The target is the small subunit of molybdopterin converting factor from Desulfosporosinus.

Target sequence: MGSPIRNGGHIRLAIETLKGETDVRVTIKLFATFRDGRFKVEERELSEGTCVLDIIQPLNIKPEEIAICLLNGKDAKEHTVLKDGDTLALFPPVGGG

Starting minibinder: QNPPFFHNATLATIGIGAAVTAVNENGDKKAKKAIKKAKSKKEIKKVFKKILKKYAKKIRKKYGMSKKELKKAMRKGAKNPKLMDDFKELLKQ

Here is the predicted structure of the unmutated complex.
């Protein structure tokens, strides 16, 4: 009891719920213009093995647009895999130009 | 060189990312404490500049920056209040 079966999306919701039980929880922080039309800080449940590229694709952020990518405050690469409790901070090319 | 995510980045943004990374990679608890105590924009700028000066050689080597580029990153970053607020937020974590 507690399966909301509405709008014909119930199967997707159930699958996503099951994935959430095995997923990692990460915090995503966006800065400057990346916030426009998105968010400042959001917690997400991701599949185990998810990397930075997998996170930015649904955000409609291309790797070329990222100036600073910090994982737990240290610079990270696009194929870096996230772990439970990680914080990812993304910063576009901004500033003096 | 080997910049993972510095496409189209200004020197100011590279300087911020480099400063935060250097503090965390070196376990610099003094810098962490200093940024948490910094209440004014002037104090935040001072911490930013001090970190870039302290880790200058490591940063220049890691990011392929000349002495001139690092000085420019320091100056341009410090002149931008929004970037200094972002620097503090990133470093406080």
């Amino acid at each position: 009891m507690g399966s909301p079966i509405r709008n014909g999306g119930h199967i997707r919701l159930a699958i996503e719920t099951l994935k959430g039980e095995t997923d990692v929880r990460v915090t995503i922080k966006l800065f400057a213009t990346f916030r426009d039309g998105r968010f400042k800080v959001e917690e997400r449940e991701l599949s185990e093995g998810t990397c930075v590229l997998d996170i930015i694709q649904p955000l409609n952020i291309k790797p070329e647009e990222i100036a600073i990518c910090l994982l737990n405050g240290k610079d990270a690469k696009e194929h870096t895999v996230l772990k439970d409790g990680d914080t990812l901070a993304l910063f576009p090319p901004v500033g003096g130009g | 060189q080997n910049p993972p995510f510095f496409h189209n980045a200004t020197l100011a943004t590279i300087g911020i990312g480099a400063a935060v990374t250097a503090v965390n990679e070196n376990g610099d608890k003094k810098a962490k404490k200093a940024i948490k105590k910094a209440k004014s924009k002037k104090e935040i700028k001072k911490v930013f500049k001090k970190i870039l000066k302290k880790y200058a050689k490591k940063i220049r080597k890691k990011y392929g920056m000349s002495k001139k580029e690092l000085k420019k990153a320091m100056r341009k970053g410090a002149k931008n209040p929004k970037l200094m607020d972002d620097f503090k937020e990133l470093l406080k974590q």

Every structure and binding effect described here is a computational prediction, not a measurement.

## Design 1: T13Q

T13, in the binder's second helix, only grazes the target's A67, I68, F91 and V94. After T13Q, predicted binding is better than that of the starting design, and this becomes the parent, the design that further mutations build on.

Q13 rests against target I68, P93 and V94 and hydrogen bonds to the backbone of P92, probably because glutamine reaches farther. Binder N8 also gains backbone hydrogen bonds to target P63 and I66, while binder H7, I16 and T21 give up some packing.

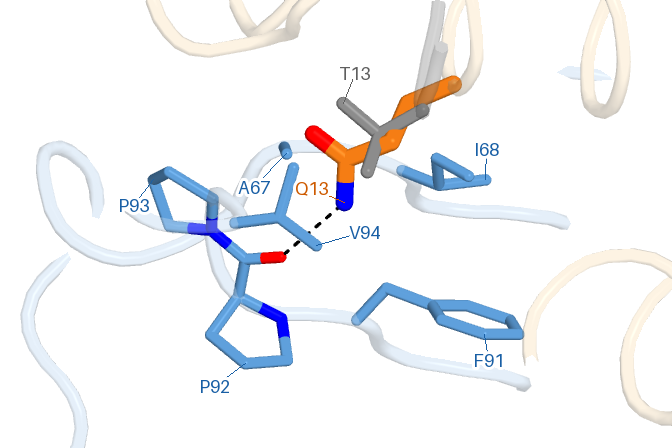
T13Q, with the old side chain in gray, the new one in orange, and target A67, I68, F91, P92, P93 and V94 in blue. In every panel, a dashed line is a polar contact in that particular model; the description keeps to bonds found in a majority of the models.

## Design 2: V20T and K92L

Binder V20 lies against target L70 and G73, while K92, in the sixth helix, has no lasting contact. Modelled engagement of the target intensifies, and both mutations carry forward.

T20, similar in shape to valine, keeps the same neighbors, and L92 stays off the target. Binder F5 gains target K77, and binder N8 loses its bond to P63. These shifts explain little, and neither mutation can be credited alone.

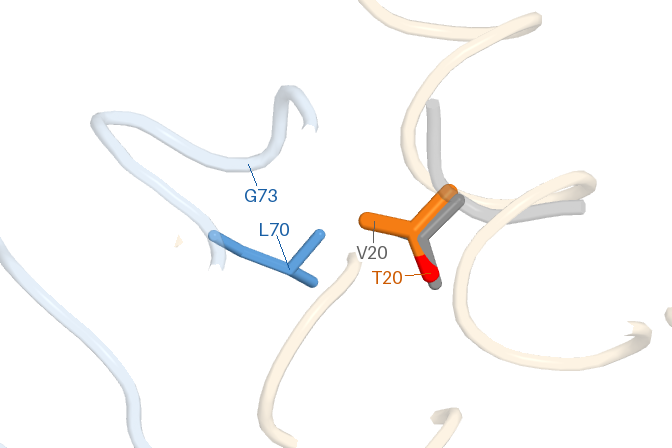
V20T beside target L70 and G73.

## Design 3: Q13T and K30S

Binder Q13 touches target I68 and P93 and bonds to the P92 backbone. K30, in the third helix, makes no regular contact. The pair is a probable impairment in the model, so the parent stays.

T13 reaches target I68 and F91 but loses P93 and the hydrogen bond, while S30 contacts nothing consistently. Position 13 is the likelier cause, though this design cannot separate them.

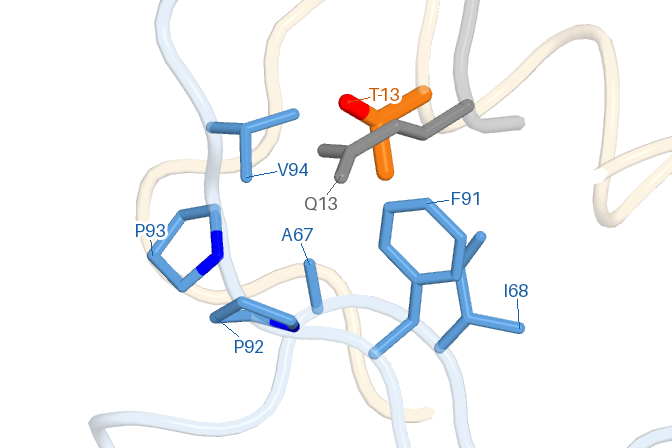
Q13T near target I68, F91, P92 and P93.

## Design 4: Q13T

Here binder Q13, with its hold on target I68, P92 and P93, is the only residue changed. The prediction classes Q13T as affinity-reducing, and the parent is kept.

T13 retains only I68, and a new contact between binder I16 and target F91 does not compensate. The reversion is costly even without K30S, which supports the idea that glutamine's reach and hydrogen bond matter.

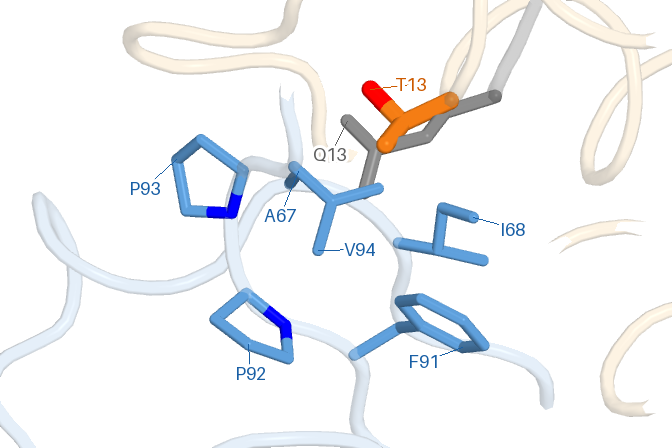
Q13T near target A67, I68, P92 and P93.

## Design 5: F5R and Q13L

F5, in the binder's first helix, nestles among target P63, I66, C69, K77 and E78, and Q13 bonds to the target's P92 backbone. With both replaced, predicted binding is worse than the parent's, and neither mutation is kept.

R5 leaves most of that pocket for D75 and K77, putting its positive charge near the lysine's. L13 covers I68, P93 and V94 but cannot form a side-chain hydrogen bond. Either change could account for the decline.

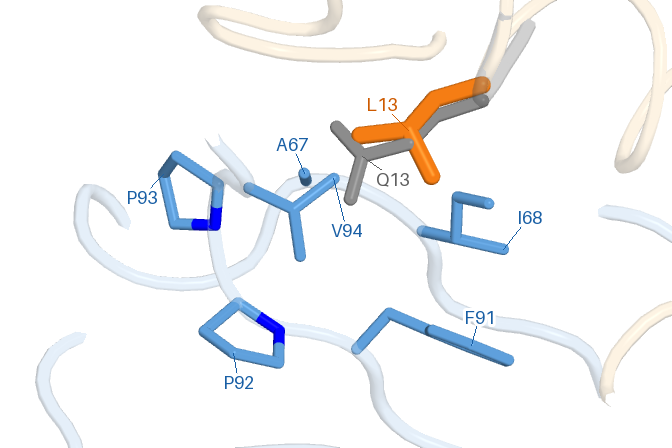
Q13L among target I68, P92, P93 and V94.

## Design 6: E25P

E25, in the binder's second helix, leans on target K74 and sits near the like-charged D75. Predicted engagement wanes sharply with E25P, so the parent stands.

The model cannot place this variant reliably, leaving no contacts to interpret. Proline lacks the backbone NH that a helix needs, so it may distort this binding helix, outweighing any relief of charge repulsion.

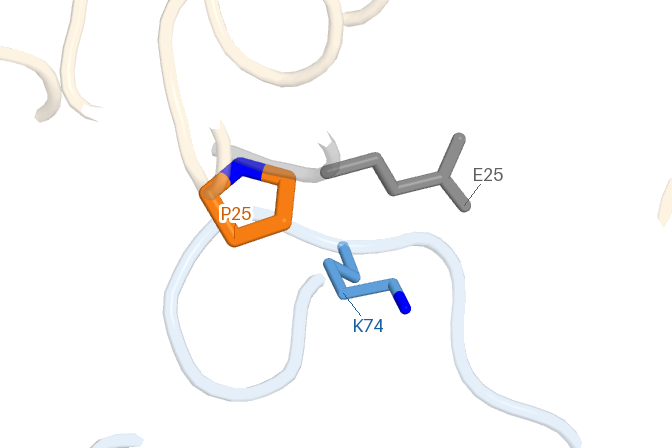
E25P and target K74.

## Design 7: L83R

L83, in the binder's sixth helix, touches target F91 and V94 in the starting design but has no persistent contact in the parent. The model makes L83R a probable severe impairment, and it is dropped.

R83 merely brushes target V94, so contacts do not explain the size of the loss. Perhaps leucine supports the binder's own fold, or a charge is unwelcome beside this nonpolar patch.

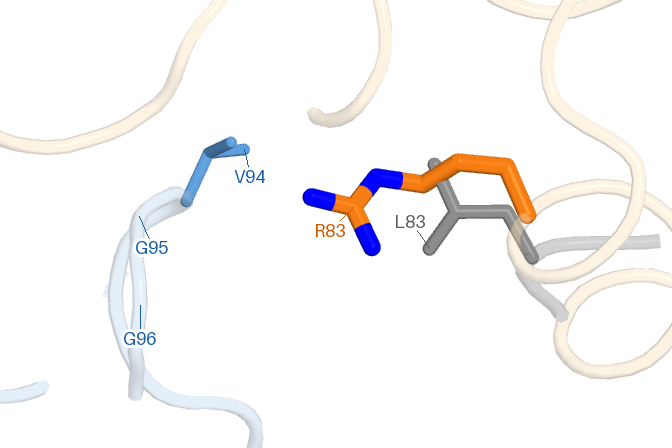
L83R near target V94, G95 and G96.

## Design 8: D86K

Binder D86, in the same helix, sits against target F31 and F91. D86K is predicted to be strongly affinity-reducing, and the parent is unchanged.

No dependable placement emerges for this variant. A short acidic side chain may suit a surface that includes target R35, where a long, positive lysine could be crowded or repelled.

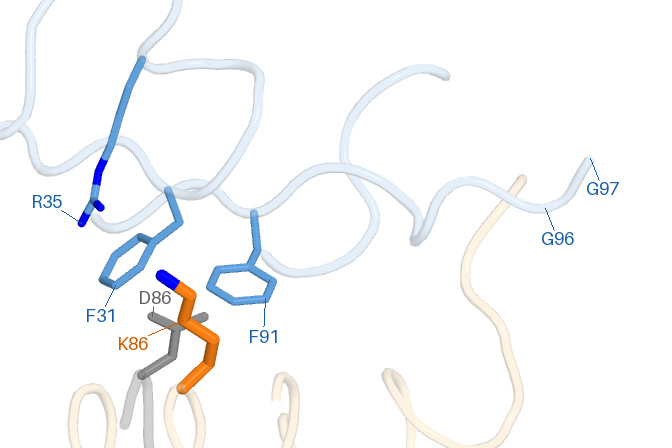
D86K with target F31, R35, F91, G96 and G97.

## Design 9: F5W

Binder F5 occupies the pocket formed by target P63, I66, C69, K77 and E78. After F5W, computed binding is better than the parent's, and this design takes its place.

W5 keeps all those neighbors, adds A67 and A76, and hydrogen bonds to the A76 backbone. The larger ring probably fills the pocket more fully, and its NH offers a donor that phenylalanine lacks.

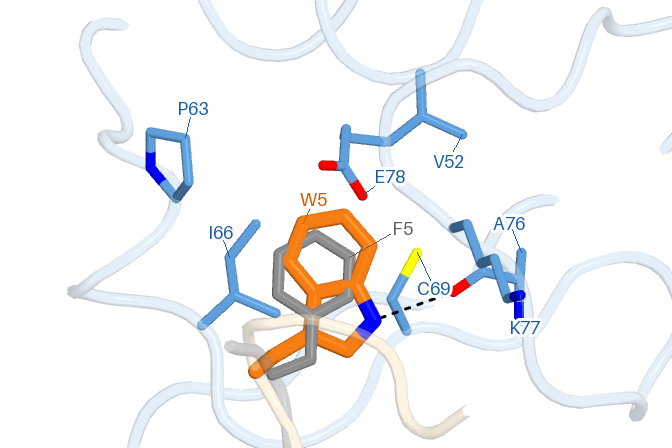
F5W among target V52, P63, I66, C69, A76, K77 and E78.

## Design 10: T21S

T21, in the binder's second helix, touches target K74 and hydrogen bonds to the backbone of D75. Modelled engagement weakens with T21S, so threonine stays.

S21 keeps the backbone bond and adds another to D75 itself, but loses K74. The packing that threonine's methyl group allows seems to be worth more than an extra hydrogen bond.

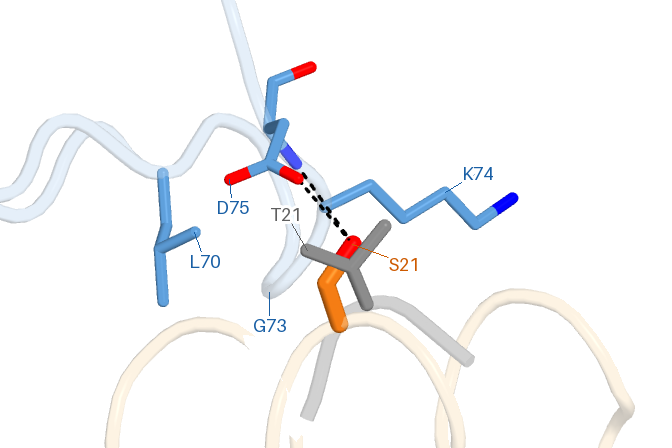
T21S beside target L70, G73, K74 and D75.

## Design 11: A9S

A9, in the loop after the binder's first helix, rests on target A67. A9S is a probable impairment to predicted binding and is not adopted.

S9 trades that packing for a hydrogen bond to the A67 backbone. Binder W5 loses its packing against target A76, although binder Q93 gains K29. A hydroxyl must shed water to enter this snug spot, and the new bond may not repay the cost.

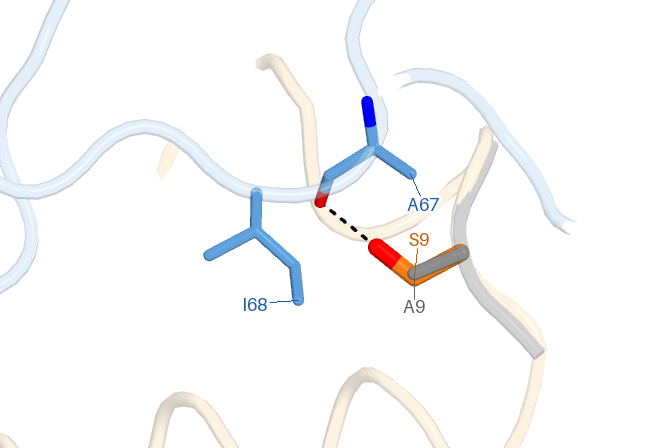
A9S next to target A67 and I68.

## Design 12: I16F

I16, in the binder's second helix, has no consistent target contact in the parent. I16F comes out as affinity-neutral in the prediction, and the parent is retained.

F16 only skims target I68, and binder Q93 picks up target K29. The larger ring apparently finds no pocket to fill.

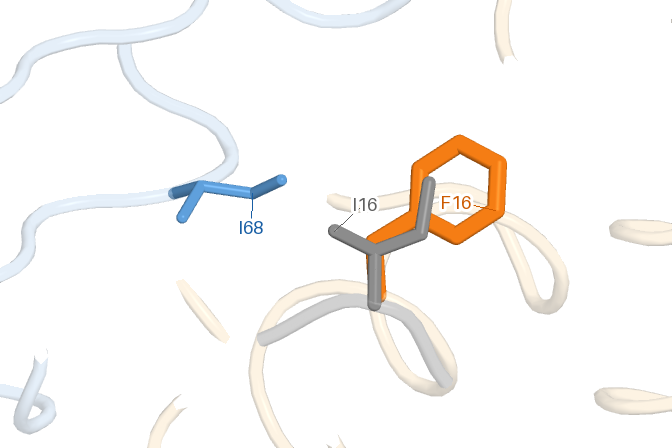
I16F near target I68.

## Design 13: T10S

Binder T10, in the loop before the second helix, makes glancing contact with target V94. Predicted binding after T10S is better than the parent's, and the mutation carries forward.

S10 has no lasting contact with the target, so the contacts leave this gain unexplained. A smaller side chain might let the loop settle more comfortably.

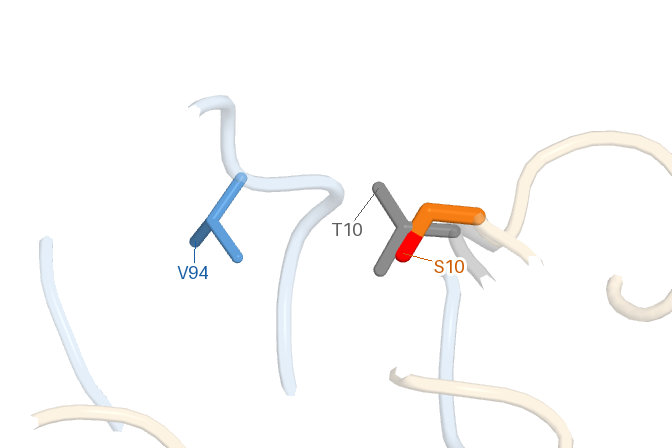
T10S near target V94.

## Design 14: D86G and E89F

In the binder's sixth helix, D86 touches target F91, while E89 lies against F31 and forms a salt bridge with R35. Predicted engagement falls steeply for the double mutant, which is set aside.

G86 hardly reaches F91, and F89 keeps F31 but loses the salt bridge. Binder N8 also loses its bond to target I66. Glycine may loosen the helix, and removing both acids leaves R35 without its partner, but their separate effects are unknown.

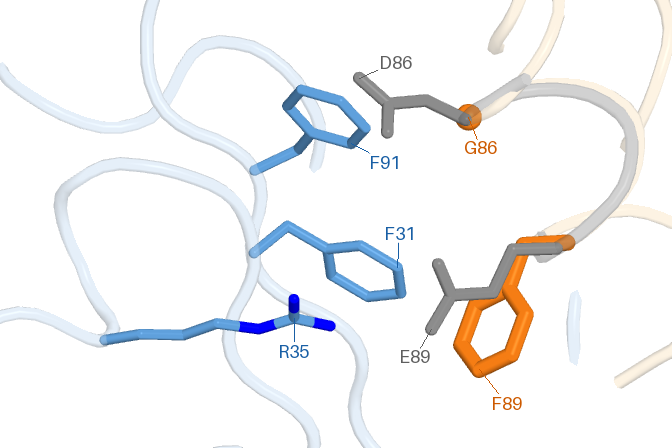
D86G and E89F facing target F31, R35 and F91.

## Design 15: Y63N

Y63, in the binder's fourth helix, both touches and hydrogen bonds to target D75. The model marks Y63N as a probable impairment, so tyrosine remains.

N63 no longer holds on to the target. Asparagine can donate a hydrogen bond, but it is probably too short to deliver one here.

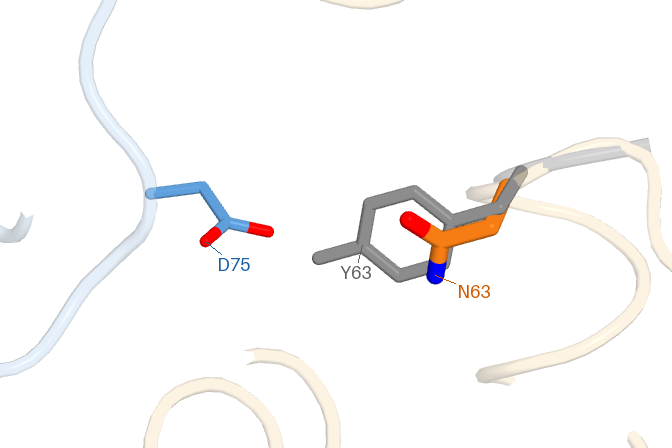
Y63N and target D75.

## Design 16: P4L

P4, at the start of the binder's first helix, sits against target K77 and E78. P4L is computed to be affinity-reducing, and the parent stays.

L4 makes no stable contact, and binder W5 loses target P63. Proline's rigid ring may set up the beginning of the helix and help seat the neighboring tryptophan.

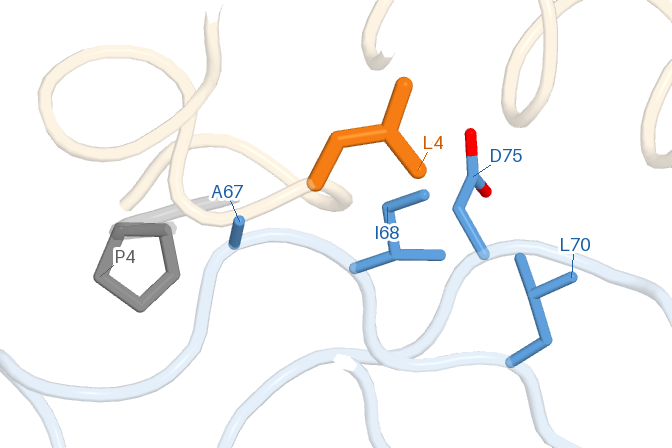
P4L, with the old binder laid onto the new pose and target A67, I68, L70 and D75 drawn.

## Design 17: T21Y

Binder T21 lies against target K74 and bonds to the D75 backbone. After T21Y, predicted binding is far worse than the parent's, and the mutation is discarded.

The model finds no trustworthy arrangement for the complex. Tyrosine is probably too bulky so close to the target's backbone. Together with T21S, this suggests a site closely fitted to threonine.

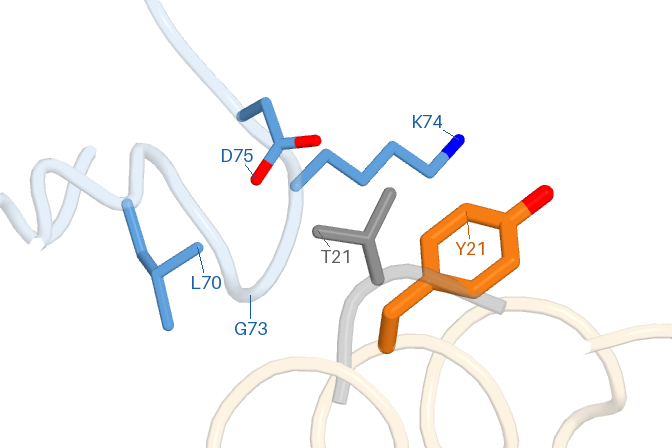
T21Y with target L70, G73, K74 and D75.

## Design 18: W5F and N8G

Binder W5 fills its pocket and bonds to the target's A76 backbone, while N8 bonds to the backbone of target P63, E64 and I66. Modelled engagement wanes when both are replaced, and the parent is kept.

F5 retains I66, C69, K77 and E78 but loses V52, P63, A67 and the hydrogen bond. G8 loses asparagine's bonds and only grazes P93. Design 9 suggests that W5F contributes, but the share due to N8G is not isolated.

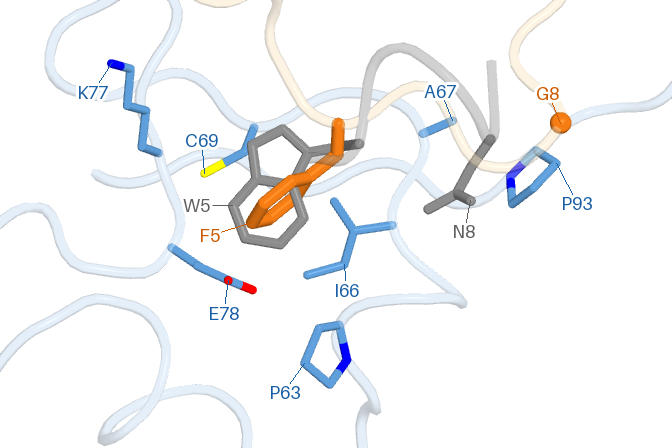
W5F and N8G among target P63, I66, A67, C69, K77, E78 and P93.

## What this target wants

The best design overall is design 13, which carries F5W, T10S, T13Q, V20T and K92L. Its interface is modelled with confidence, and its predicted binding is far better than that of the starting design.

Final sequence: QNPPWFHNASLAQIGIGAATTAVNENGDKKAKKAIKKAKSKKEIKKVFKKILKKYAKKIRKKYGMSKKELKKAMRKGAKNPKLMDDFKELLLQ

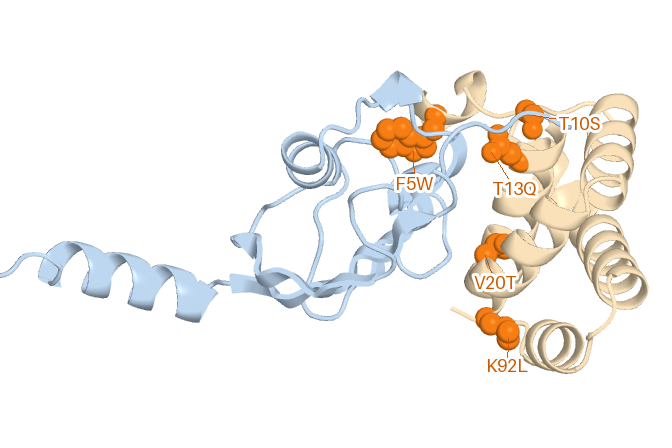
The final complex, with the target in pale blue, the binder in pale orange and the side chains that differ from the start as orange spheres.

The predictions favor side chains that both pack against the target and bond to its backbone. On the binder, that means tryptophan at 5 for the pocket around target I66, C69 and A76, glutamine at 13 to reach P92, and threonine at 21 beside K74 and D75. Binder N8 and N24 also bond to the target's backbone, though neither is tested alone. Around W5, the model prefers proline at 4, alanine at 9 and, for unclear reasons, serine at 10.

Target D75 is met by the binder's long Y63 and a salt bridge from K62. Along the binder's sixth helix, the predictions favor keeping leucine at 83 and the acidic pair D86 and E89 facing target F91, F31 and R35, with binder L90 covering F31 and L70.

They argue against positive charge at binder positions 83 and 86, proline at 25, bulk at 21 and shorter side chains at 13 or 63. Extra bulk at 16 brings no predicted gain, and the serines at 9 and 21 suggest that a new hydrogen bond is a poor trade when it costs close packing.